# Fitting a nanobody to an SCP2 sterol-binding domain

A surface that mixes charged and oily side chains poses a chemical problem: a binder must cover the nonpolar parts without stranding a charge away from water. The target here, an SCP2 sterol-binding domain-containing protein from Hydrogenobacter thermophilus, presents such a surface along its helices. Every structure and outcome below is computed, and none has been measured.

Target sequence: MKASTDDFLRELKLIAHHMEEAYRSKLESITSPLLLVIRLPDGTDARFVISKRGIKLYQEEQDIPQKIFITYRDFMRVLEKPSRALRYIFEGKIKVVGDYRILMKIFENTL

Starting nanobody: DVQLQASGGGSVQAGGSLRLSCVASQNISRFFFMGWYRQVPGSQRERVALISSDETSYAGSVEGRFTISRDNAKNSIYLQMNNLKPEDSAVYYCRARSGRSYWGQGTQVTVSS

The two are predicted to dock like this:
């Protein structure tokens, strides 16, 4: 299968919807939005804003200082086993920009 | 581990219909989504249809002709394929997605002119 950017985005949107339902109360406690940047296998990026309003596609007029960069493959491995997130940060598979303590609190709560 | 069993393939004349079934060994509500993919020899698998709790998505080439559905009580998803065309001939695979992908064995669909 030659997967298009659209195919990967469709999968990620379905995952985002599931995560909104599973983590509604934790999302509502977020005080600062987070930009999740996922490098797709075709070399383009998918960008989602994680906030108390949910997990939505990024609109470029927003300035979001808290950022996470991860490949699609590594993102899926973290979804399978969330404890991988801290190891992947140390290994450089996850790049974190902004106040890491806010980001680590979010990861702790989802683990 | 998760096992997926796809069935319902067969041979049909163009314009005909088939219904595919996929049964999971676990409760399907645990997956982010499930879906159907198809593959012809020498090509990669392509998405046909995806289904989550409330949403469906279709490849443009099958939209309006194929319908994906799910039955949580039977841990199953289905693909109703109407108005079949020779280009729909392929091995169809069921997929379930959590943090990991699970794939069923394929079921052959052959559509004759």

Numbering runs sequentially along each chain and follows no antibody scheme. Each step makes one or two swaps in the working design, the best nanobody so far, and is judged against it. Residues belong to the binder unless marked as the target's.

## CDR1 and the nonpolar patch

Step 1. What do F31M and F33Y, both in CDR1, do to the starting design?

Result: The pair is predicted to be neutral and is not kept. Met31, like Phe31, only grazes target His18. Phe33 rests on target Glu11 and Leu14, whereas Tyr33 hydrogen-bonds to Glu11 and leans on target Ile15. Arg97 replaces Arg95 as the salt-bridge partner of Glu11, so contacts seem to be traded without net gain.

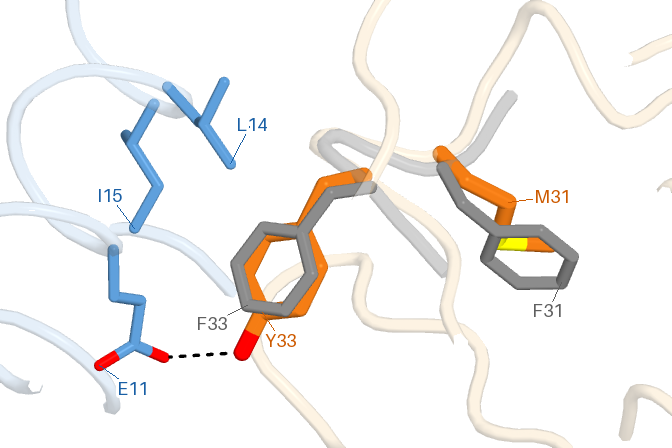
F31M and F33Y beside target Glu11, Leu14 and Ile15, with old side chains gray, new ones orange and target residues blue. The close-ups each come from a single predicted structure, whose polar contacts are dashed; the discussion ignores those that don't recur across predictions.

Step 2. How does F32H in CDR1 fare together with R97Y in CDR3?

Result: This variant is a far poorer predicted binder and is dropped. Phe32 ordinarily nestles among target Ile15, His18, Met19 and Leu79, and Arg97 lies against target Met76, but the variant cannot be placed reliably. Polar histidine may suit that oily patch badly, though either swap could be responsible.

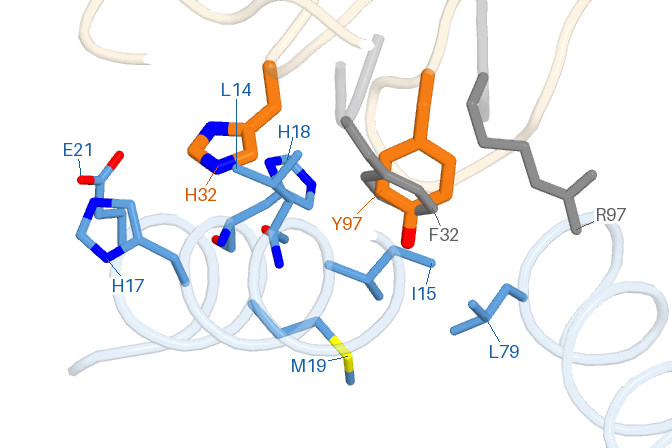
F32H and R97Y with target Leu14, Ile15, His17, His18, Met19, Glu21 and Leu79.

Step 3. What if F33Y is paired with F31R?

Result: The swaps are expected to reduce affinity sharply and are discarded. No dependable model of the complex emerges. Only position 31 differs from step 1, which implicates arginine: positive charge may be unwelcome there, even though Phe31 hardly reaches the target.

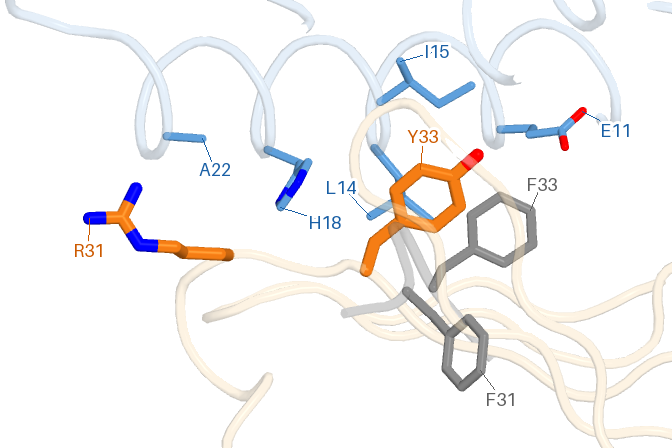
F31R and F33Y with target Glu11, Leu14, Ile15, His18 and Ala22.

Step 4. What follows from S29F and F31L in CDR1?

Result: The combination is predicted to be strongly deleterious and is set aside. Ser29 and Phe31 merely brush target His18, and the variant's placement is uncertain. Such faint contacts explain little, and the effects of the two swaps cannot be separated.

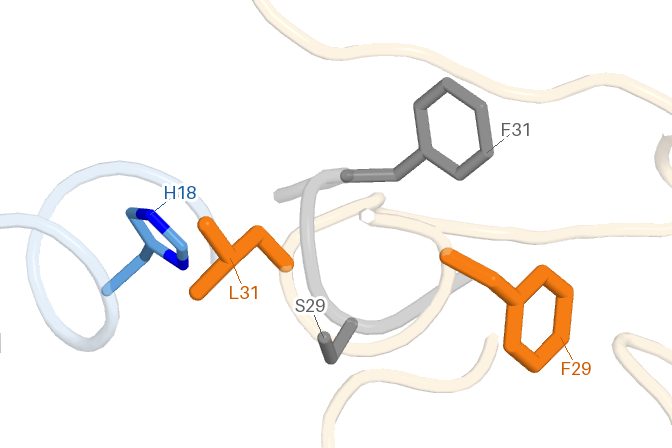
S29F and F31L near target His18, with the variant laid onto the earlier design's pose.

Step 5. How does F32I combine with S57Q in CDR2?

Result: Predicted affinity is essentially unchanged, so the working design stands. Ile32 retains contact with target Ile15, His18 and Leu79 but misses Met19. Gln57 lies against target Arg10 and Leu14, giving up the hydrogen bond that Ser57 makes to Arg10. An aliphatic group seems tolerable at 32, although one swap could be masking the other.

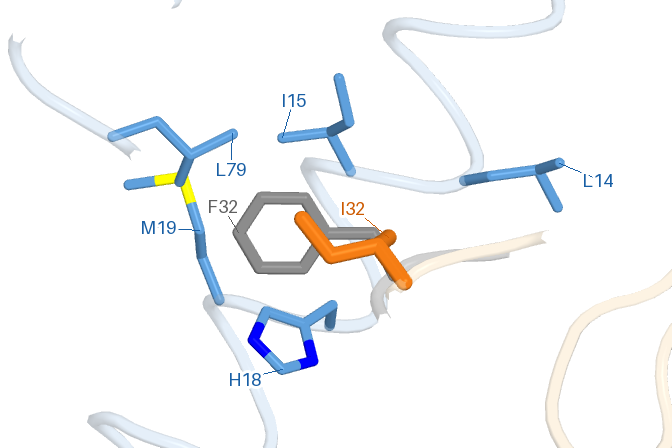
F32I with target Leu14, Ile15, His18, Met19 and Leu79.

Step 6. What does F32T do alone?

Result: It gives a much poorer predicted binder and is not kept. The close fit of Phe32 gives way to a complex that cannot be modelled with confidence. Threonine is branched like isoleucine but smaller and polar, which suggests that the patch around target Ile15 and Leu79 needs nonpolar bulk.

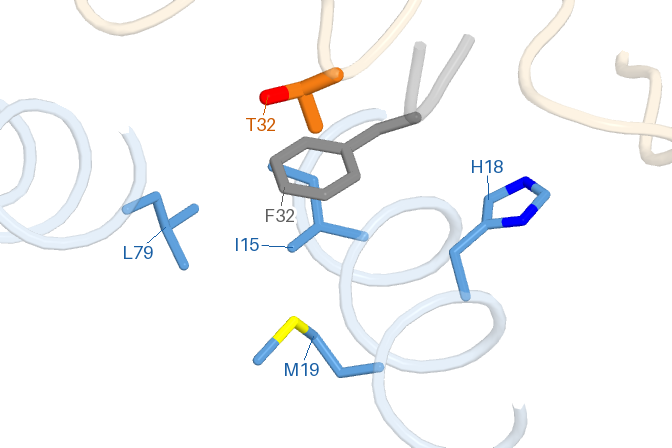
F32T with target Ile15, His18, Met19 and Leu79.

## Charged edges and flanking loops

Step 7. What is the effect of S57D in CDR2?

Result: The swap is expected to enhance affinity greatly and joins the working design. Where Ser57 offers target Arg10 a hydrogen bond, Asp57 sits against it and forms a salt bridge. Charge is the likely reason, since uncharged glutamine brings no gain in step 5. The carboxylate may also offset repulsion between that arginine and the binder's nearby Arg47.

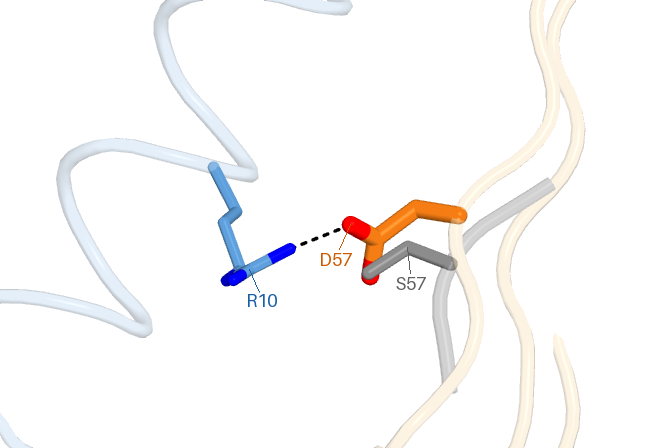
S57D beside target Arg10.

Step 8. How does S98T in CDR3 change things?

Result: It is predicted to be beneficial and is carried forward with S57D. Serine and threonine each hydrogen-bond to target Glu80. Elsewhere, Ser53 gains a hydrogen bond to target Glu21, and Arg97 to target Tyr72. Threonine's extra methyl group may steady the loop while preserving the hydroxyl.

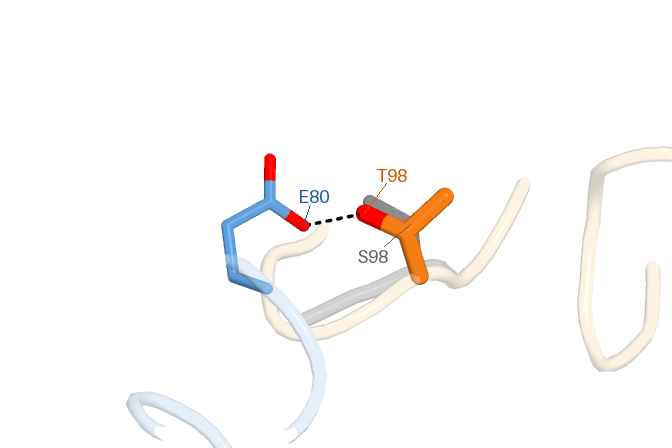
S98T beside target Glu80.

Step 9. What happens with F31K in CDR1?

Result: A large drop in affinity is predicted, and Phe31 stays. In the working design its backbone hydrogen-bonds to target His18, which Lys31 only skims. CDR3 also loses its hydrogen bonds to target Tyr72 and Glu80. Together with step 3, this suggests that positive charge at 31 unsettles the fit.

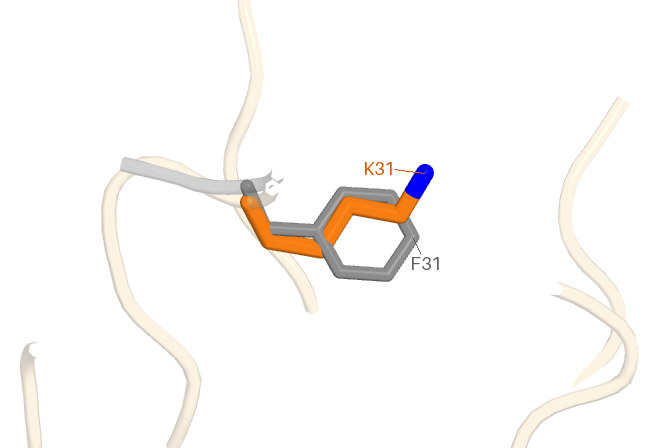
A close-up of F31K.

Step 10. What does reversing a CDR3 charge with R97D do?

Result: The swap is predicted to be neutral and is not adopted. Arg97 bonds to target Tyr72 and lies along target Met76, while the shorter Asp97 scarcely reaches Met76. Thr98 and Gly99 lose their hydrogen bonds to target Glu80, but framework Arg47 gains a salt bridge to target Asp6, which may partly compensate.

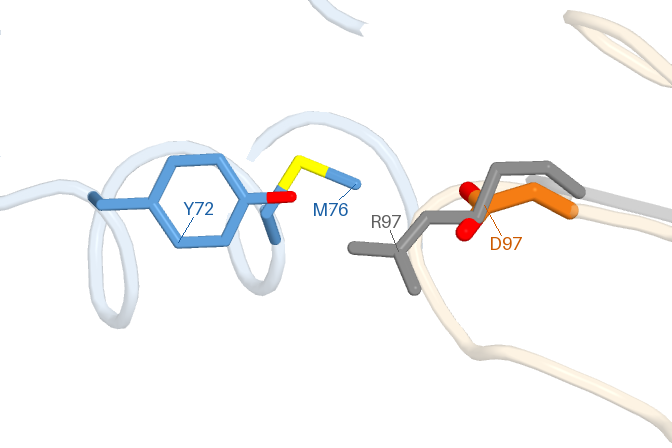
R97D with target Tyr72 and Met76.

Step 11. How does S52Y in CDR2 fare?

Result: The variant is a far poorer predicted binder, so serine remains. Ser52 sits against target Leu14 and hydrogen-bonds to its backbone; with tyrosine, no trustworthy pose is found. A residue this close to the helix probably has no room for a ring.

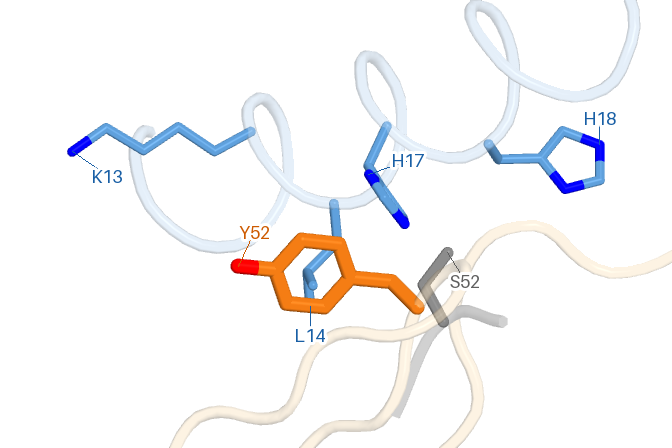
S52Y with target Lys13, Leu14, His17 and His18, the variant laid onto the earlier design's pose.

Step 12. What comes of F33Y with R95K at the base of CDR3?

Result: No real change in affinity is expected, and neither swap is kept. Tyr33 preserves the contacts of Phe33 with target Glu11, Leu14 and Ile15, and adds a hydrogen bond to Glu11. Lys95 loses the salt bridge that Arg95 makes with this glutamate, but Arg97 takes it over. As in step 1, Glu11 seems able to change partners.

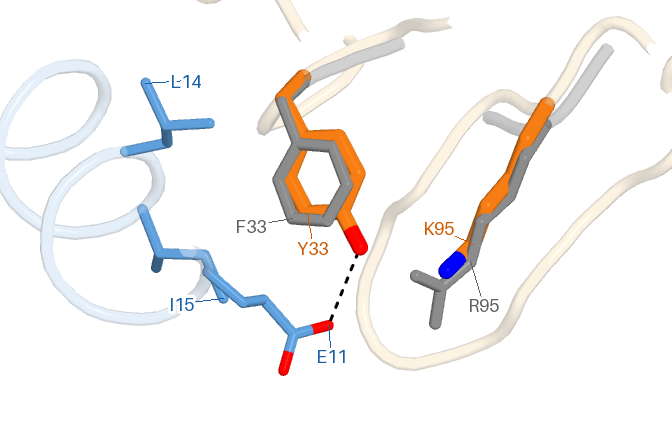
F33Y and R95K with target Glu11, Leu14 and Ile15.

Step 13. What about R97I in CDR3?

Result: It is predicted to be highly deleterious and is dropped. Ile97 still touches target Met76 but cannot hydrogen-bond to target Tyr72. The bonds to target Glu80 disappear, as does the one from the Phe31 backbone to target His18. R97D gives up the same Tyr72 and Glu80 bonds at no predicted cost, so those losses alone are no explanation. The lost His18 bond, or isoleucine's branched, nonpolar shape, may matter.

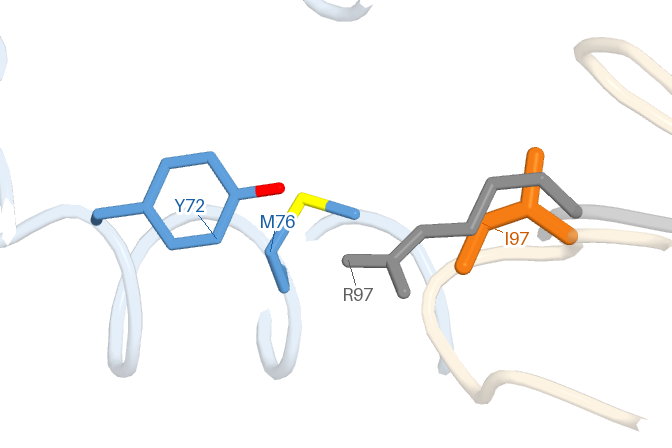
R97I with target Tyr72 and Met76.

Step 14. What does S52H do in CDR2?

Result: Affinity is expected to fall steeply, and the swap is discarded. Ser52's snug contact with target Leu14 is replaced by an uncertain pose. Histidine can form hydrogen bonds, as tyrosine can, so size is the likelier obstacle for both.

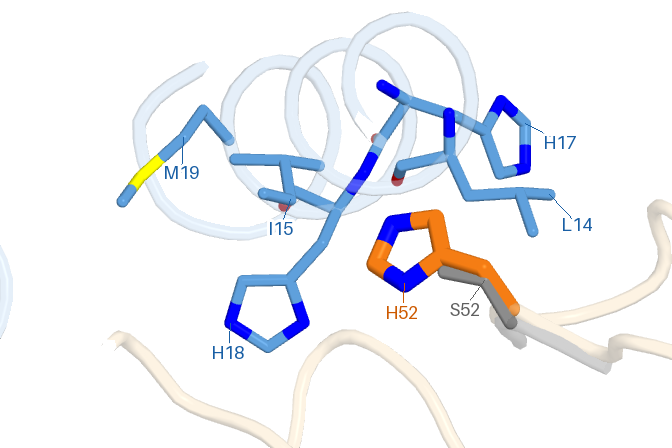
S52H with target Leu14, Ile15, His17, His18 and Met19, the variant laid onto the earlier design's pose.

Step 15. How do S29L and F31L perform together in CDR1?

Result: The pair makes a better predicted binder and enters the working design. Leu29 grazes target His18 as Ser29 does, and Leu31 keeps the backbone hydrogen bond to it. Farther off, Arg47 and Leu50 settle against target Arg10, while the links from Arg47 to target Asp7 and from Arg97 to target Tyr72 are lost. These contacts do not clearly explain the gain, and neither swap can take the credit alone. Step 4 also includes F31L, but with Phe29 and without S57D or S98T, so context appears to matter.

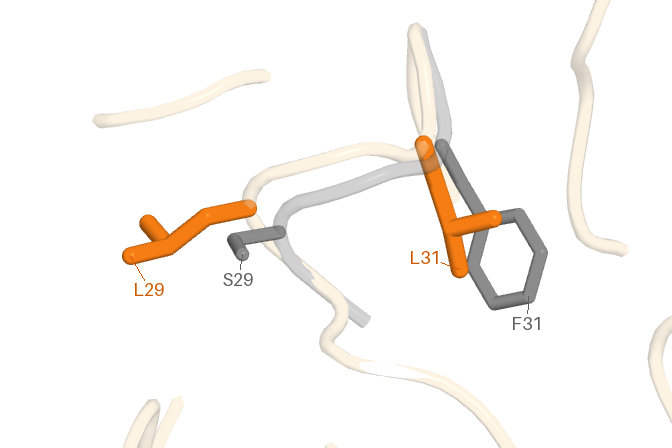
A close-up of S29L and F31L.

Step 16. What is the effect of S53G in CDR2?

Result: The predicted effect is negligible, so Ser53 stays. By now it only brushes target His17 and Glu21, and glycine remains loosely near Glu21. The side chain apparently contributes little.

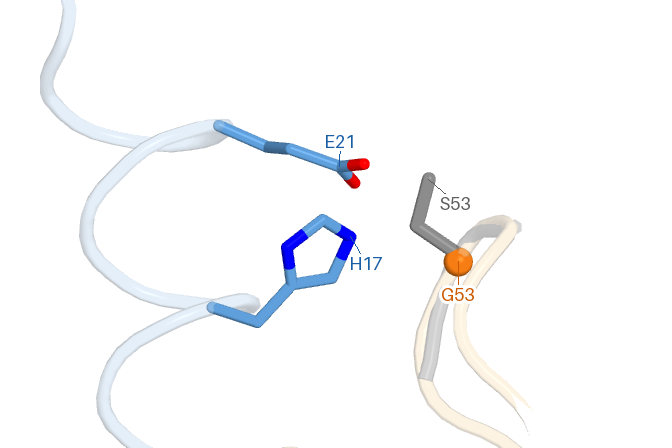
S53G with target His17 and Glu21.

## The whole interface

The best design overall comes from step 15 and carries S29L, F31L, S57D and S98T. It is a far better predicted binder than the starting nanobody, with a confidently modelled interface.

Final nanobody: DVQLQASGGGSVQAGGSLRLSCVASQNILRLFFMGWYRQVPGSQRERVALISSDETDYAGSVEGRFTISRDNAKNSIYLQMNNLKPEDSAVYYCRARTGRSYWGQGTQVTVSS

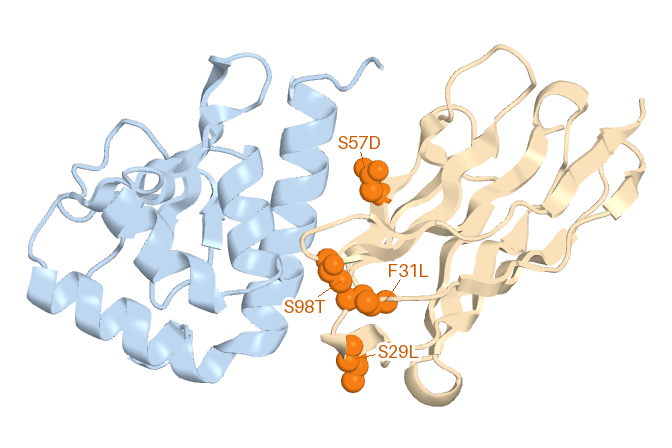
The final complex, with the target pale blue, the binder pale orange and side chains that differ from the start as orange spheres.

The predictions favor a nonpolar center ringed by polar partners. Position 32 needs a sizeable hydrophobic side chain against target Ile15, His18, Met19 and Leu79, and position 33 works with an aromatic ring over target Glu11, Leu14 and Ile15. A small serine at 52 fits against the backbone of target Leu14.

Around that center, the clearest predicted gain comes from aspartate at 57, opposite target Arg10. Threonine at 98 is favored for meeting target Glu80, and target Glu11 keeps an arginine partner, Arg95 in the final design. Leucines at 29 and 31 are favored as a pair.

The predictions argue against positive charge at 31, a small polar residue at 32, rings at 52 and isoleucine at 97.